A nanobody against the Pam3 plug gp18 domain

The surface this nanobody covered was a patch of aromatic and aliphatic side chains, spread over strands, a loop and a short helix, with charged residues around it. It belongs to a cyanophage baseplate Pam3 plug gp18 domain-containing protein from Leptotrichiaceae. All structures and binding effects described here were predicted, not measured.

Target sequence: MRINLDKSLIPLKFTLRVLDENFQLHFKEHKMLINDDELNPIFKSRLYLDIYNEDNKLILKNEKLVYGVPVGLYLSRDKNNNTSTDFPNAYIFPFSNDGIEKEVNFDNLNNTVFIEFIERE

Starting nanobody: QVQLVESGGGLVQSGDSLRLSCTASGRTSSIILMGWYRQAPGKRRELVADIFIGNYTVYADSVKGRFTISRDNTKDTVYLQMNSLKPEDTAVYYCNARKAGTSDSYWGKGTQVTVSS

The predicted pose of the binder on its target:
Amino acid sequence: MRINLDKSLIPLKFTLRVLDENFQLHFKEHKMLINDDELNPIFKSRLYLDIYNEDNKLILKNEKLVYGVPVGLYLSRDKNNNTSTDFPNAYIFPFSNDGIEKEVNFDNLNNTVFIEFIERE
Amino acid sequence: QVQLVESGGGLVQSGDSLRLSCTASGRTSSIILMGWYRQAPGKRRELVADIFIGNYTVYADSVKGRFTISRDNTKDTVYLQMNSLKPEDTAVYYCNARKAGTSDSYWGKGTQVTVSS
């Protein structure tokens, strides 16, 4: 499934429901200056995500959105490690309709790159 | 729209290795995730390994360090390299594919892996 964002509202809060739990996804943009011309600055856009659980606890902080890479999956370890019972039971990742890997940035968000989620079994 | 064909199963001894393969055909352009599941008699089907289009991988704890999932960059084919096999790995192994933008899930018919002691 696709998370429908209005990128003009970034930094924005989005509620994702996974099974019987609600999560708050905070999408953020960081701009990095890439030239040294102060009169004509050029910025590179990068996108980041915070996730809060239903209890408003921060469970993922400042995760960079990388094409085809699920956010915070390292935190969703099995119950033997006891590290991820709060994390959404879903894969959340950027993907493009053409299937061609590309940098995820503000300009291509909701044009060629979309935030997808797939509920885990 | 998507057909998955597994191969490489068989009967092996404890400690042996096997390599499974799964080839997707049909309308494959939006496949974002492929993976392996297994089902032993009398048990639930369980995740073994997933691989995402960005080559990020996920493993069940029971197979970490022994099994490796990989993908052929030029084909819609995924592999499961199974090392240090144990009798507990005996199961039918199923290939799975998931498409972006839908909840659609595609399954192969499975390939039997039997590990004798």

Numbering runs sequentially along each chain, with no antibody scheme. Each design was built from and compared with the best so far, called the working design. Replaced residues are always the nanobody's.

The first design put valine in place of Ile53, which lay against target Phe95, and leucine in place of Tyr56, which touched target Val69 and Leu73. Predicted affinity barely moved. Val53 kept Phe95, while Leu56 traded Val69 for Pro70, suggesting that these CDR2 sites tolerated other nonpolar shapes.

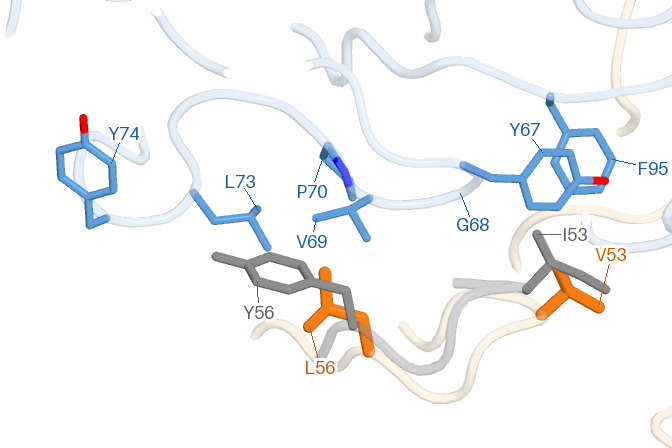
Valine in place of Ile53 and leucine in place of Tyr56 near target Val69, Pro70, Leu73 and Phe95, with old side chains gray, new ones orange and target residues blue. These views use one predicted model apiece and draw its polar contacts as dashes; the text goes by what most predictions agree on, which may be fewer bonds.

Next came methionine in place of Val58, which rested on the target's helical Leu73. Predicted binding was about the same. The longer chain also reached target Arg77 and Tyr91, so reach alone was apparently not enough.

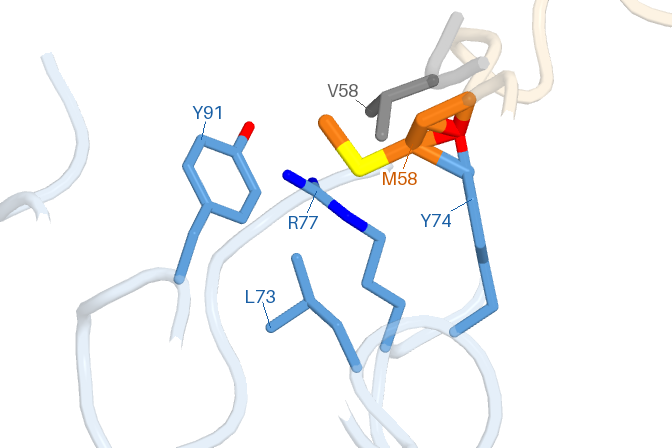
Methionine in place of Val58, with target Leu73, Arg77 and Tyr91.

Leucine in place of Ile53, the neighbor of target Phe95, was computed to be neutral. It met the same ring, as might be expected of an isomer.

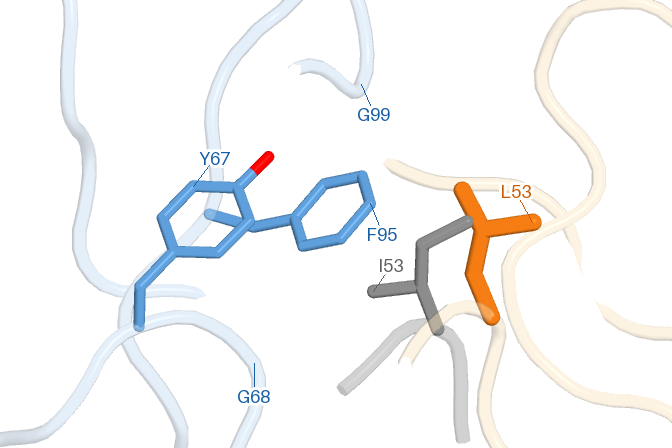
Leucine in place of Ile53, beside target Phe95.

Leucine then went in place of Phe52, which contacted target Pro70 and Tyr91, and alanine in place of Thr57, which had no consistent partner. The model found this design about as likely to bind. Leu52 kept Pro70 and exchanged Tyr91 for Phe93, perhaps an even trade, while Ala57 made no lasting contact.

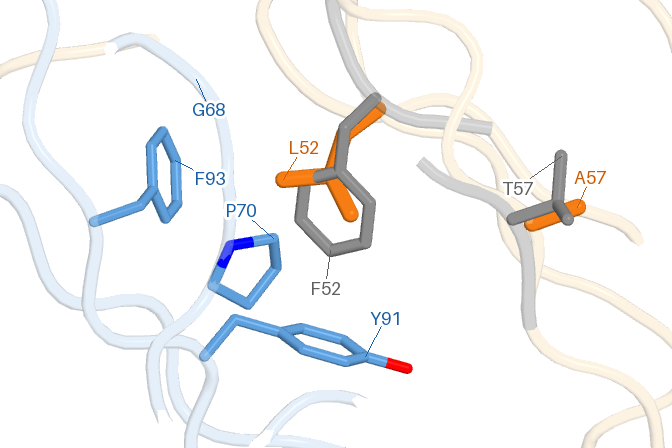
Leucine in place of Phe52 and alanine in place of Thr57, with target Pro70, Tyr91 and Phe93.

Another design had lysine in place of Gly54, which grazed target Gly68, and tyrosine in place of Val58, on target Leu73. Predicted binding was stronger, and this became the working design. Lys54 formed a salt bridge with target Glu101 and a hydrogen bond to the Tyr67 backbone. Tyr58 spread across target Leu73, Ser76, Arg77, Tyr91 and Arg120. Either the charge pairing or the broad ring could have helped.

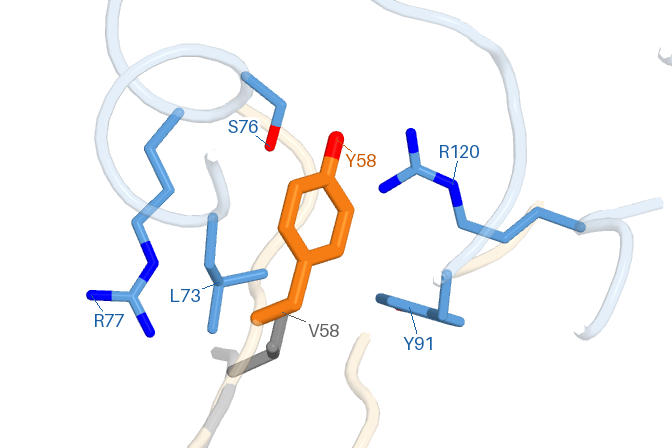
Tyrosine in place of Val58, among target Leu73, Ser76, Arg77, Tyr91 and Arg120.

Leucine in place of Asp50, which hydrogen-bonded to target Tyr91, was paired with phenylalanine in place of Tyr56, on target Val69. Predicted affinity decreased, and no reliable binding arrangement emerged. Leucine cannot accept that hydrogen bond, a plausible cause, though the loss of the Tyr56 hydroxyl may also have mattered.

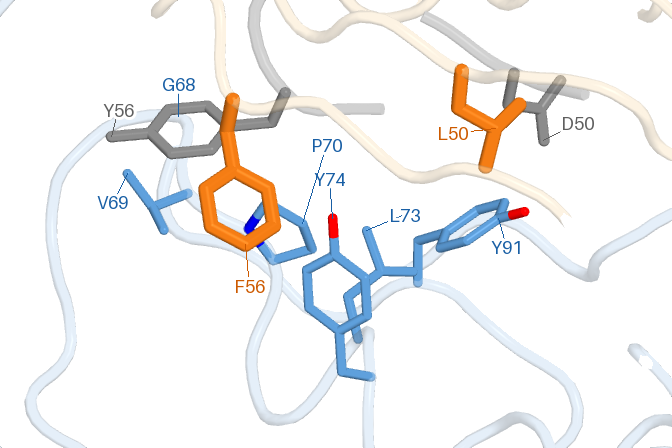
Leucine in place of Asp50 and phenylalanine in place of Tyr56, near target Val69 and Tyr91.

In CDR3, glycine in place of Ser103, which touched target Met1, left predicted binding essentially unchanged. That contact faded, but nanobody Gly101 gained a backbone hydrogen bond to Met1, possibly compensating.

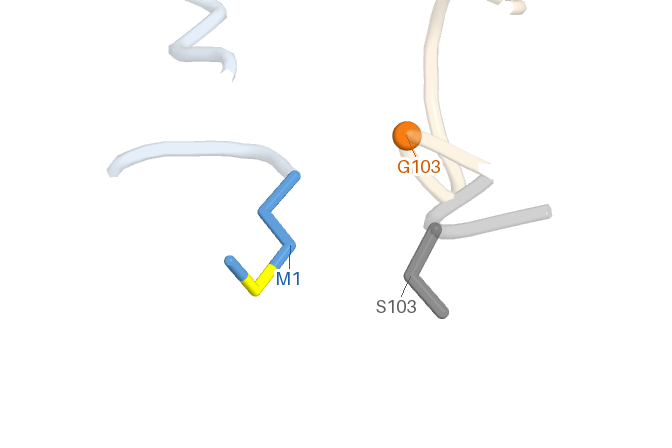
Glycine in place of Ser103, beside target Met1.

Phenylalanine was tried in place of Ala100, which sat against target Phe95. The computed stability of the complex held level. The ring also reached target Ser96, Asn97 and Glu116, polar partners that probably offered it little.

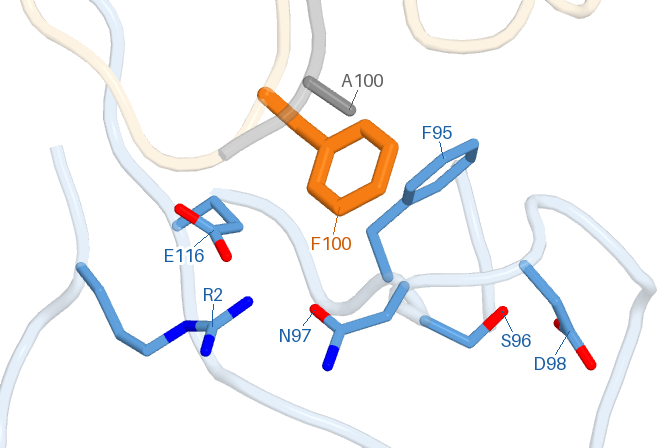
Phenylalanine in place of Ala100, with target Phe95, Ser96, Asn97 and Glu116.

The next design combined tyrosine in place of Ile53, on target Phe95; arginine in place of Tyr58, on the patch from target Leu73 to Arg120; and glutamate in place of Ser103, on target Met1. Predicted affinity stayed similar, although the nanobody shifted. Tyr53 added target Tyr67 and Gly68, Glu103 kept Met1, and Arg58 retained only the like-charged Arg120. Gains and losses may have cancelled.

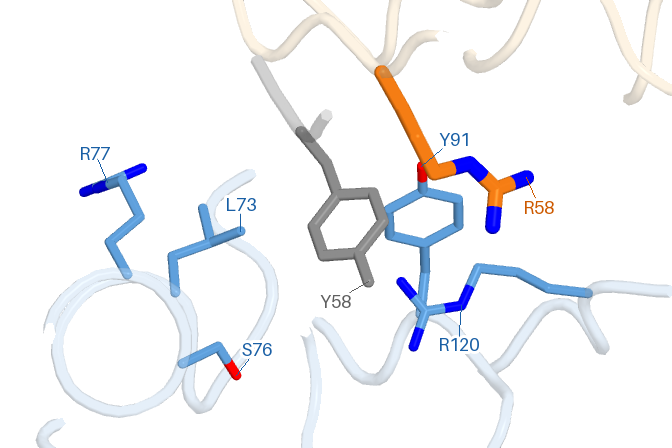
Arginine in place of Tyr58, with target Leu73, Arg77, Tyr91 and Arg120.

Leucine in place of Phe52, which now touched target Pro70, Tyr91 and Phe93, returned on its own. It was predicted to stabilize the complex and joined the working design. Leu52 kept those partners, while nanobody Ile32 gained target Ile118 and the Tyr58 backbone hydrogen-bonded to target Tyr91. The smaller residue may have let its neighbors settle. Its earlier neutral showing came with Ala57 and without Lys54 or Tyr58, so context seemed to matter.

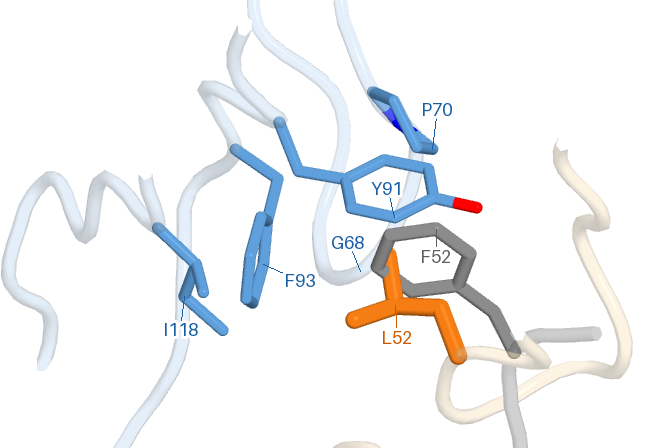
Leucine in place of Phe52, with target Pro70, Tyr91 and Phe93.

In CDR1, leucine went in place of Ile32, on target Phe93, Phe95 and Ile118, and alanine in place of Leu33, on target Tyr91 and Ile118. With them came proline in place of Ile53, on target Gly68 and Phe95. The combination was computed to be favorable and became the working design. Leu32 added Glu116 and Pro53 added Phe93, while Ala33 only brushed Ile118. A closer fit over the target's phenylalanines, or a stiffer CDR2, might explain the gain.

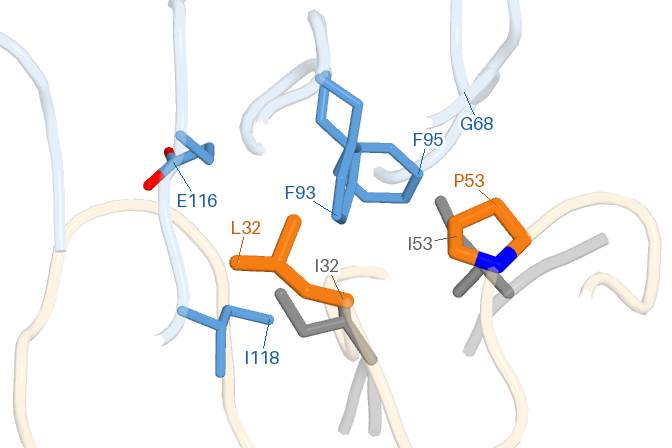
Leucine in place of Ile32 and proline in place of Ile53, over target Phe93, Phe95, Glu116 and Ile118.

Restoring leucine in place of Ala33, which scarcely met target Ile118, made little difference to predicted binding. Leu33 regained target Tyr91, but the even result suggested that the preceding gain came from position 32, position 53 or both.

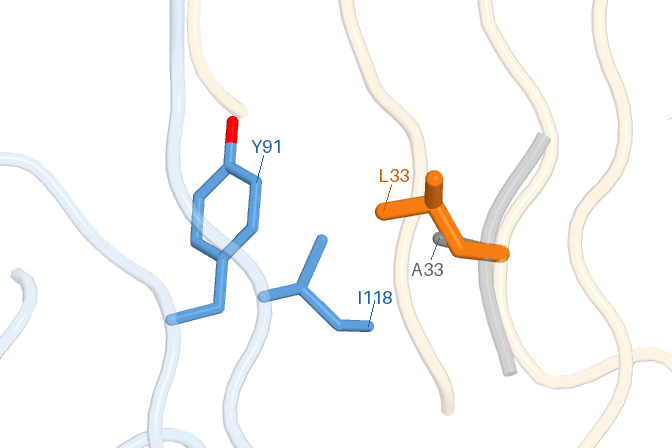
Leucine in place of Ala33, near target Tyr91 and Ile118.

Proline in place of Leu32, which covered target Phe93, Phe95, Glu116 and Ile118, accompanied alanine in place of Tyr58, which by now lay against target Arg77, Tyr91 and Arg120 and hydrogen-bonded to Thr83. Predicted binding was much weaker. Pro32 lost Glu116 and Ile118, Ala58 lost Arg120 and Thr83, and nanobody Tyr59 and Asp61 lost their bonds to Arg77. Shrinking both side chains probably loosened separate parts of the interface.

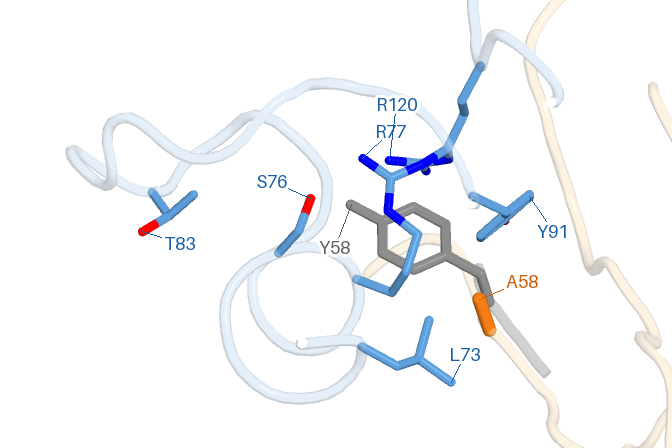
Alanine in place of Tyr58, with target Arg77, Thr83, Tyr91 and Arg120.

Valine was then put in place of Lys54, the partner of target Tyr67 and Glu101; glutamate in place of Tyr58, by target Arg77, Thr83, Tyr91 and Arg120; and histidine in place of Ala100, which skimmed target Phe95 and its surroundings. By the model, this design was far less likely to bind, and its placement was uncertain. Giving up both a salt bridge and a ring may have been too costly, but no single replacement could be blamed.

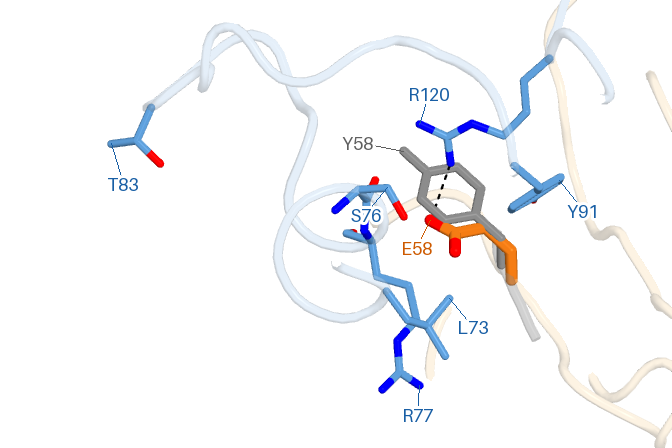
Glutamate in place of Tyr58, near target Arg77, Thr83, Tyr91 and Arg120.

Glutamate in place of Tyr58, at the same patch, was also tried with serine in place of Arg98, which leaned on target Ile118. Predicted affinity decreased sharply. Glu58 formed a salt bridge with target Arg77, but nanobody Asp61 lost its own, and Ser98 hardly reached Ile118. The new charge pair may merely have displaced an existing one while packing was lost.

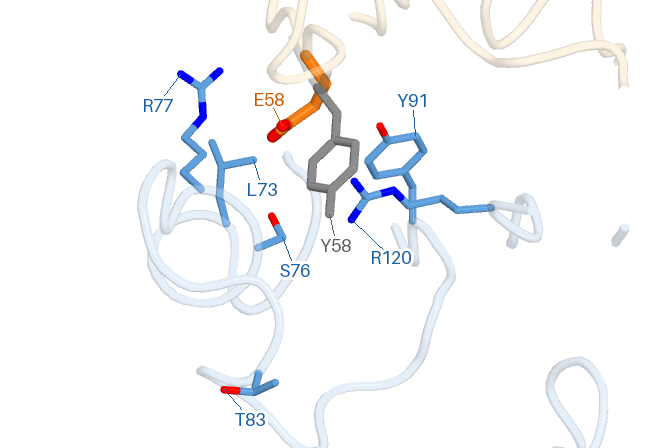
Glutamate in place of Tyr58, with target Arg77, Tyr91 and Arg120.

Phenylalanine in place of Leu32, on target Phe93, Phe95, Glu116 and Ile118, came with methionine in place of Leu52, on target Pro70 and Tyr91, and glycine in place of Tyr56, on target Val69, Pro70 and Leu73. They were predicted to destabilize the complex greatly, and the model could not place the nanobody with confidence. Crowding at position 32 or lost packing at 56 could have contributed.

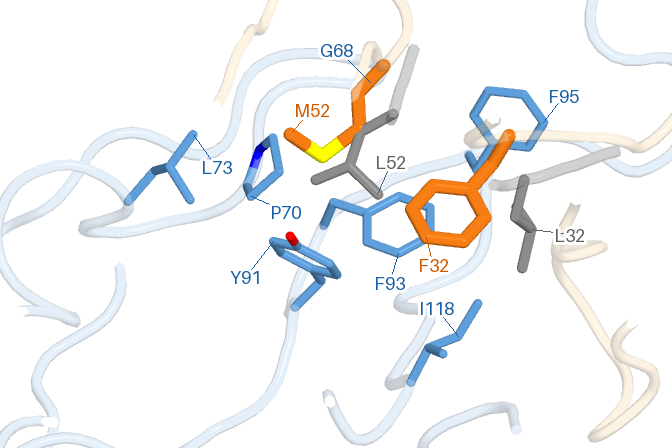
Phenylalanine in place of Leu32 and methionine in place of Leu52, near target Pro70, Tyr91, Phe93 and Phe95.

Phenylalanine in place of Tyr59, whose backbone hydrogen-bonded to target Arg77, was computed to have little effect. The bond survived, presumably because it needed no side-chain hydroxyl.

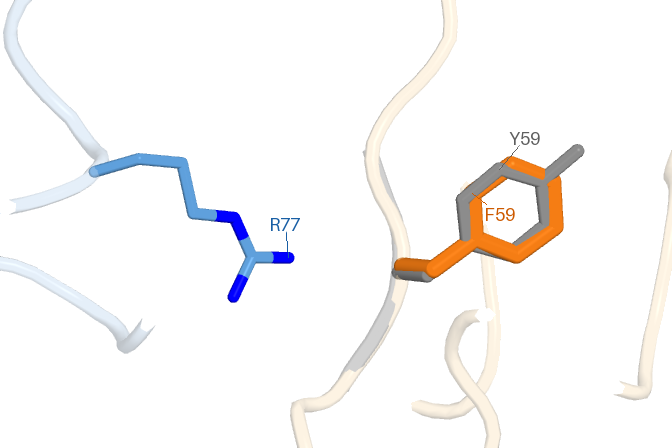
Phenylalanine in place of Tyr59, beside target Arg77.

The best design overall carried Leu32, Ala33, Leu52, Pro53, Lys54 and Tyr58. Its predicted binding was far stronger than the starting nanobody's, and its interface was modelled with confidence.

Final nanobody: QVQLVESGGGLVQSGDSLRLSCTASGRTSSILAMGWYRQAPGKRRELVADILPKNYTYYADSVKGRFTISRDNTKDTVYLQMNSLKPEDTAVYYCNARKAGTSDSYWGKGTQVTVSS

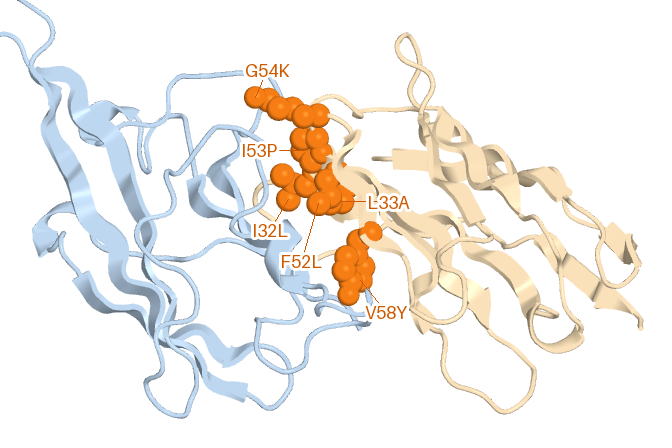
The whole final complex, with the target pale blue, the nanobody pale orange and side chains that differ from the start as orange spheres.

For this target, the predictions favor modest nonpolar side chains over the hydrophobic patch: nanobody Leu32 and Pro53 on target Phe93 and Phe95, and Leu52 on target Pro70 and Tyr91. They also favor keeping bulk at nanobody position 56 against target Leu73, tyrosine at 58 beside target Arg77 and Arg120, and the long Arg98 on target Ile118. Polar partners completed the modelled interface, with nanobody Asp50 meeting target Tyr91, Lys54 meeting Glu101, and Asp61 meeting Arg77.

Nanobody positions 33, 59, 100 and 103 tolerated change. The predictions argue against removing the polar partners, putting alanine or glutamate at 58, shrinking 56 or 98 drastically, or using proline or phenylalanine at 32, though each such warning comes from replacements made in combination.